Interviewer: Which surface does the binder cover? The target is an isochorismatase-like domain-containing protein from unclassified Chloroflexota.

Target sequence: MSDNKTALVVIDAQVNMSDPDYPCYDARGVIGKLRTLIDKAHAADVPVIYIQNNGPEGEVDYPHTPGWEIDPEVAPAPGDTIIEKTTPDSFHETSLGEKLAAGGIKDLVIAGFQTDWCVQTTTRQAVNFGYNVTLVKDAHSTLDGKTRMASEIIAETNAELGEIATLKEASQVSF

Starting binder: SKEEKKLRRRLYLMRNMSMYLAIKKDEERLARGEPPQHKSDLDYENMTEEEMEKLLDEGPEFPAWLFEMFGDYPLRQ

Modelled complex:
Amino acid sequence: MSDNKTALVVIDAQVNMSDPDYPCYDARGVIGKLRTLIDKAHAADVPVIYIQNNGPEGEVDYPHTPGWEIDPEVAPAPGDTIIEKTTPDSFHETSLGEKLAAGGIKDLVIAGFQTDWCVQTTTRQAVNFGYNVTLVKDAHSTLDGKTRMASEIIAETNAELGEIATLKEASQVSF
Amino acid sequence: SKEEKKLRRRLYLMRNMSMYLAIKKDEERLARGEPPQHKSDLDYENMTEEEMEKLLDEGPEFPAWLFEMFGDYPLRQ
Repeated sequence: MSDNKTALVVIDAQVNMSDPDYPCYDARGVIGKLRTLIDKAHAADVPVIYIQNNGPEGEVDYPHTPGWEIDPEVAPAPGDTIIEKTTPDSFHETSLGEKLAAGGIKDLVIAGFQTDWCVQTTTRQAVNFGYNVTLVKDAHSTLDGKTRMASEIIAETNAELGEIATLKEASQVSF
Repeated sequence: SKEEKKLRRRLYLMRNMSMYLAIKKDEERLARGEPPQHKSDLDYENMTEEEMEKLLDEGPEFPAWLFEMFGDYPLRQ
């Protein structure tokens, strides 16, 4: 029997990630992949947990400013959970661990932004805590770094995380 | 202003250092068979420069990426 319960964790799918001046690589494409994953999860009655980053005053993700809002194309539905955070680790000083435990969740499907920051940190932490993690390899993105293009960061991060988590494309994810 | 930007970047750094310390403490707990706590005991928001220097000197080695600043892009996590 499928004895493990799953949650979809959507990390930092906030308006600022597609800011026309500083968009994450293929941000609208990633948002589209997130929409697909969310629709699949809802159809299967799988919990969807949004992680929303709260930046300090003056930053694009300062709470209740336009960039901080969850992107309207992936707006939470009634019953979805929103958990706010202030660091790359979605577990750090949040209720995420408690909510997953209360729901009996052992399997996580992770997607969102930014590949090398919040997505990577949260993925590694979830694996360390014993969750079975699926990273959706085509549903996360980031900005160019100082020495690497965003596309290189995405590919290298997928290769590294694939050693500790399952990689799937959004089309291959089933709930 | 430049001063406000420096303060925001310092706040991000302190938040990330606190997170890293919490991660390392939780690794120790897991190695002992104890559950993670997902938090740091450090009052990083009120840390003085002297306390910061002491943490850097006497605490764990922080990875270089914690000190990285984005160029002209807005800071995000």

Designer: Mostly loops, including target P56 to E59, T86 to E93 and W117, plus a helical patch at Q125 and F129. The binder's first helix lies across them, joined by its third helix and loops. All structures and outcomes here are model predictions, and experiments might disagree.

Interviewer: How does the mutant with Y12G, P36E and Y44W fare? Helix residue Y12 rests on target P56 and E59. In the loop, P36 meets target F129 and Y44 grazes target E93.

Designer: Predicted binding is far weaker, with no reliable placement of the binder. Lost packing at 12 or 36 could be responsible.

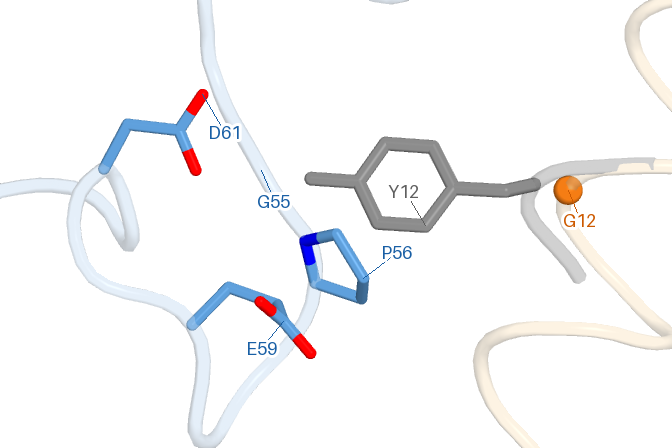
Y12G near target P56 and E59, overlaid on the parent's pose, with the old side chain gray, the new one orange and target residues blue. The close-ups each come from a single predicted structure, whose polar contacts are dashed; some don't hold up in repeat predictions, and the text doesn't count them.

Interviewer: And M19W, K39Y and Q77N? Helix residue M19 sits against target T87, P88, D89 and H92. K39 brushes target H92 and E93, while terminal Q77 contacts target T87, P88 and C118.

Designer: They are predicted to diminish binding greatly, leaving the pose uncertain. Tryptophan may be too bulky at 19, though it isn't tested alone.

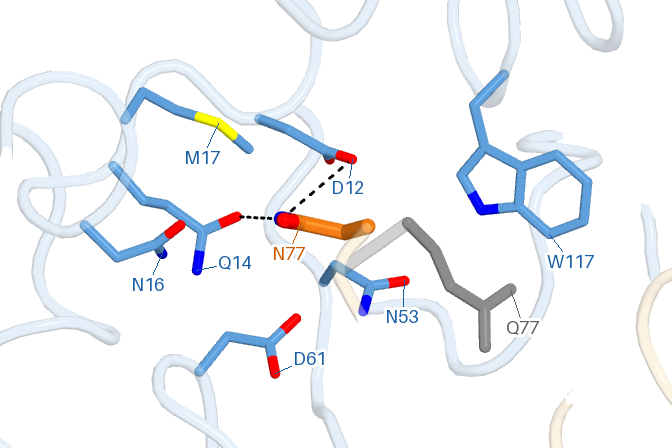
Q77N with target residues including N16, M17 and W117.

Interviewer: What about M19L, at that same site, with L75I? Tail residue L75 leans on target E59 and hydrogen-bonds to it through its backbone.

Designer: Again predicted binding is much weaker, and no convincing complex forms. Both replacements stay hydrophobic, so shape may matter.

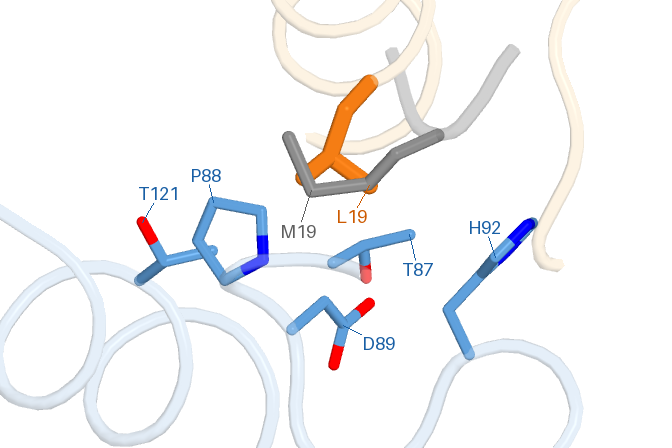
M19L beside target T87, P88, D89 and H92.

Interviewer: Take N16M alone. This first-helix asparagine only skims target T87 and P88.

Designer: It is predicted to boost binding and joins the parent sequence. Methionine settles on target P88, whose nonpolar ring probably suits it better than an amide. Meanwhile, binder R76 lets go of target N16 and M17.

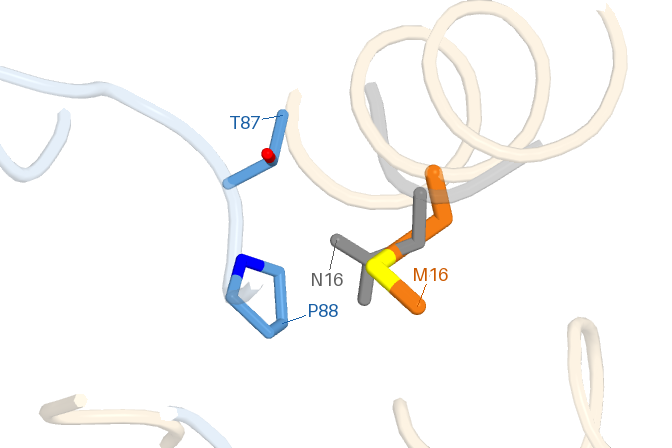
N16M beside target T87 and P88.

Interviewer: Now Y12F, K39E and Q77N? Y12 still covers target P56 and E59, K39 brushes target H92 and E93, and Q77 now lacks a stable partner.

Designer: Predicted binding is weaker. F12 keeps no consistent contact, E39 stays marginal, and N77 grazes target V60. Losing the hydroxyl at 12 or placing an acid near target E93 might hurt.

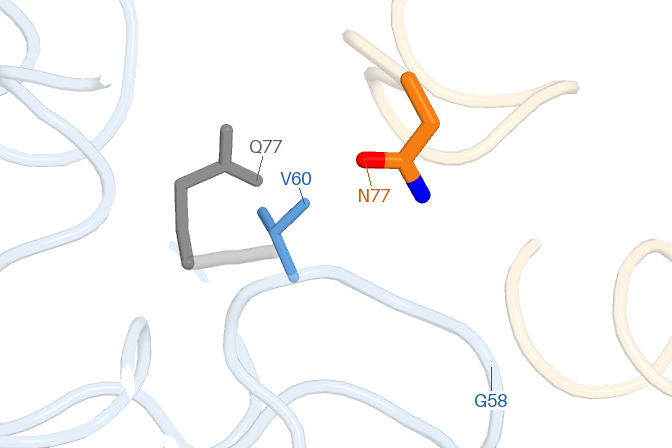
Q77N near target G58 and V60, with the old binder overlaid on the new pose.

Interviewer: How about S18A, M19H and P74E? S18 hydrogen-bonds to target H92, M19 occupies its usual site, and tail residue P74 scarcely reaches target E59.

Designer: This mutant is predicted to diminish binding sharply, with no dependable pose. Alanine cannot make serine's hydrogen bond, and histidine is more polar than methionine, but their effects aren't separated.

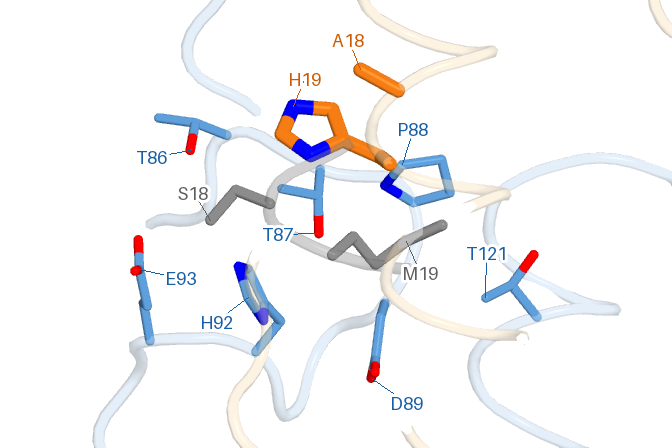
M19H and S18A near target T87, P88, D89 and H92.

Interviewer: Consider Y12R, P63F and E68K. Y12 lies on target P56 and E59, while the other two, in the third helix, have no lasting target contact.

Designer: Predicted binding is far stronger, and all three carry forward. R12 retains target P56 and forms a salt bridge with E59. F63 and K68 stay off the target, though binder F70 replaces M69 against target W117. Charge pairing is a plausible contributor, but the credit belongs to the set.

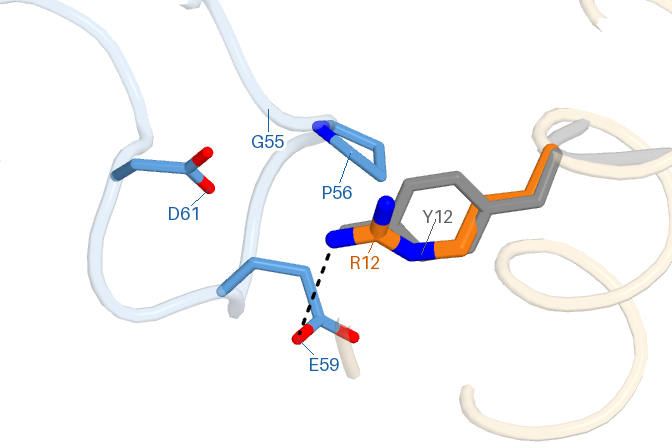
Y12R beside target P56 and E59.

Interviewer: What of the binder's loop mutation G59N with third-helix A64D? Neither original residue holds on to the target.

Designer: The pair is predicted to boost binding, so the parent sequence takes both. The new residues make no persistent contact either, leaving the gain unexplained.

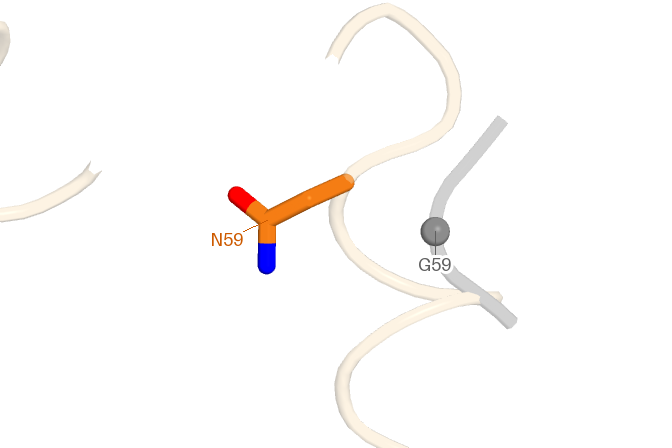
G59N, with no target residue close enough to show.

Interviewer: And R8P, R12Q and R76F? Both helix arginines form salt bridges with target E59. Tail residue R76 pairs with target D116 and hydrogen-bonds to the backbone of target L143 and D144.

Designer: Predicted binding is about the same, so the parent stays. P8 and Q12 keep only target P56. F76 meets target W117 and bonds through its backbone to K146, while binder Y44 and D72 gain contacts. These may offset the lost salt bridges.

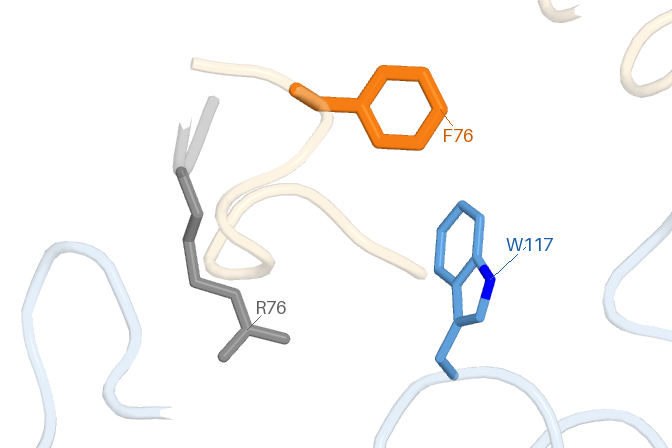
R76F near target W117, with the old binder overlaid on the new pose.

Interviewer: What does M16G do? The methionine now touches both P88 and W117 on the target.

Designer: It is predicted to diminish binding. Glycine reaches neither, and binder Y73 and R76 lose hydrogen bonds to target Q114 and D144. Removing the side chain probably leaves a gap and may loosen the helix.

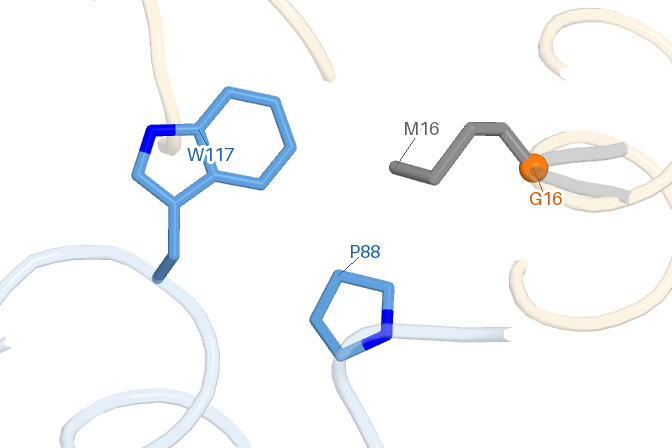
M16G beside target P88 and W117.

Interviewer: And F70Q, in the third helix? That ring also lies against target P88 and W117.

Designer: Predicted binding is weaker. Glutamine keeps W117 but loses P88, as does binder M19, and hydrogen bonds to target Q114 and Q120 disappear. An aromatic ring likely fills this nonpolar patch better.

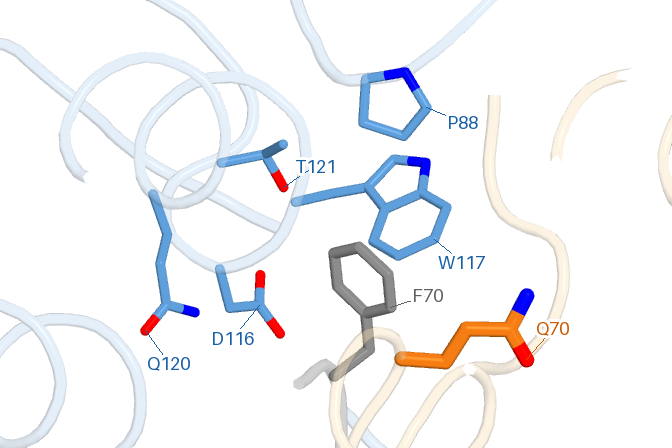
F70Q among target P88, W117 and Q120.

Interviewer: How does M16L do with S40K? M16 spans target P88 and W117, and loop residue S40 lightly touches target H92 and E93.

Designer: Together they are predicted to diminish binding substantially. L16 retains only target P88, K40 rests on target E93, and binder R8 loses its packing. Leucine may lack methionine's reach, although the lysine could also be responsible.

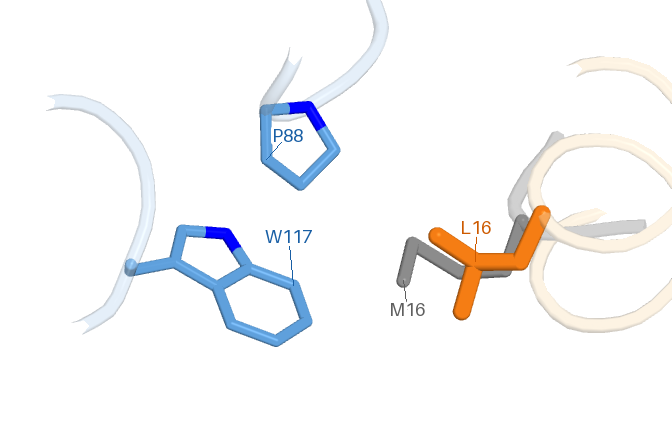
M16L beside target P88 and W117.

Interviewer: What about A22S and L75Q? Helix residue A22 just reaches target H92, and L75 now has no regular partner.

Designer: Predicted binding is essentially unchanged, and neither is kept. S22 hydrogen-bonds to target H92, and Q75's backbone to target Y22. Binder M16, Y73 and R76 lose contacts, perhaps cancelling those gains.

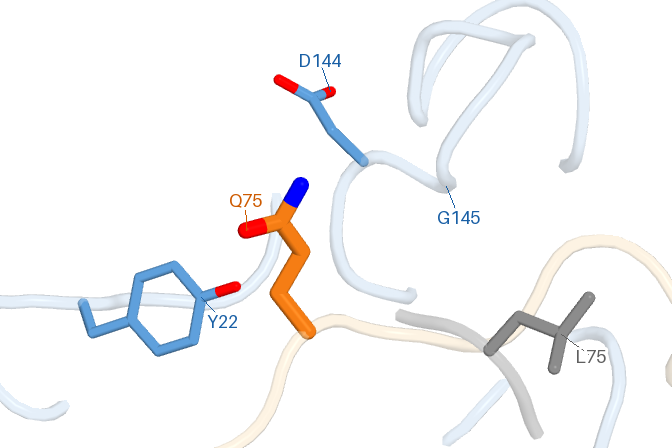
L75Q near target Y22, D144 and G145, with the old binder overlaid on the new pose.

Interviewer: And D72N? This tail aspartate sits at the fringe of target K146 and T147.

Designer: It leaves predicted binding about level, so the parent stands. N72 grazes target W117 and K146, suggesting the charge matters little. The same M16, Y73 and R76 contacts slip, apparently at little cost.

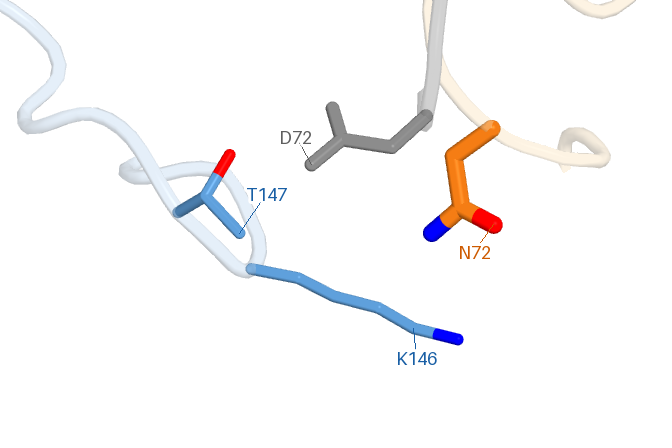
D72N near target K146 and T147.

Interviewer: What happens with R8I, R15E and F70D? R8 pairs with target E59, R15 hydrogen-bonds to target N54's backbone and touches T86, and F70 covers target P88 and W117.

Designer: Predicted binding is much weaker, and the pose shifts. I8 keeps target P56, E15 bonds to target T86, and D70 makes hydrogen bonds around target K146 and T147 and a salt bridge with R148. These polar contacts apparently cannot replace the ring and arginines.

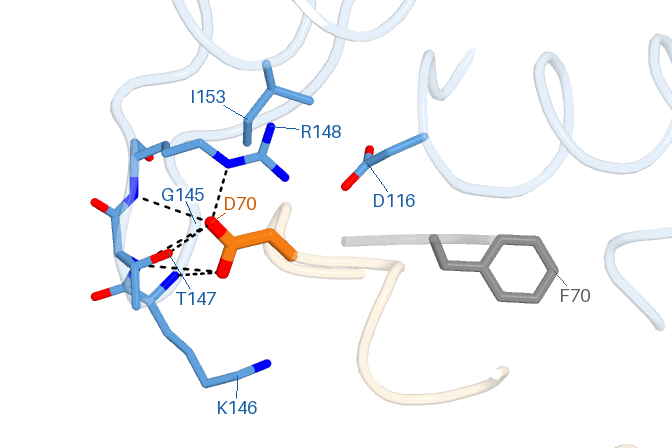
F70D near target D116, K146, T147 and R148, with the old binder overlaid on the new pose.

Interviewer: Which design comes out best overall?

Designer: The one carrying Y12R, N16M, G59N, P63F, A64D and E68K. Its predicted binding is far stronger than the starting binder's, with a confidently modelled interface.

Final sequence: SKEEKKLRRRLRLMRMMSMYLAIKKDEERLARGEPPQHKSDLDYENMTEEEMEKLLDENPEFFDWLFKMFGDYPLRQ

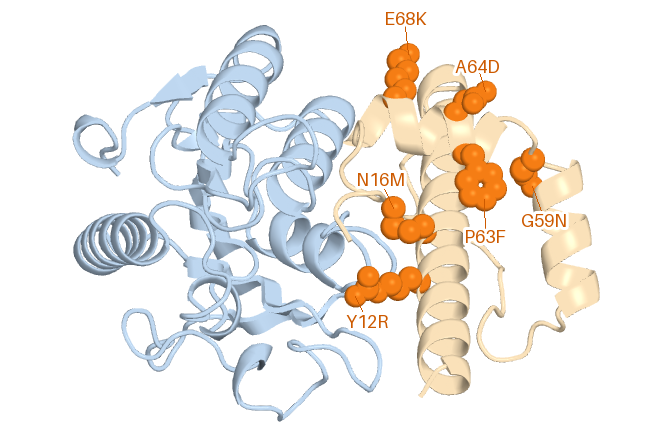
The final complex, with the target pale blue, the binder pale orange and the mutated side chains as orange spheres.

Interviewer: So what does this target want from a binder?

Designer: The predictions favor nonpolar packing on target P88 and W117, from methionine at binder position 16 and phenylalanine at 70, which have the clearest single-mutation support. They also favor keeping M19, since every mutant replacing it loses its pose, though always alongside other mutations.

Around that core, the best model places binder R8 and R12 at target E59, R15 at target N54, S18 at target H92, and L30, P36 and H38 on target F129. Binder Y73 and R76 reach target Q114 and D116. The arginines at 8, 12 and 76 suit their acidic partners but appear replaceable when other contacts form.

The predictions argue against glycine at 16, polar side chains at 70, and trading core packing for extra hydrogen bonds.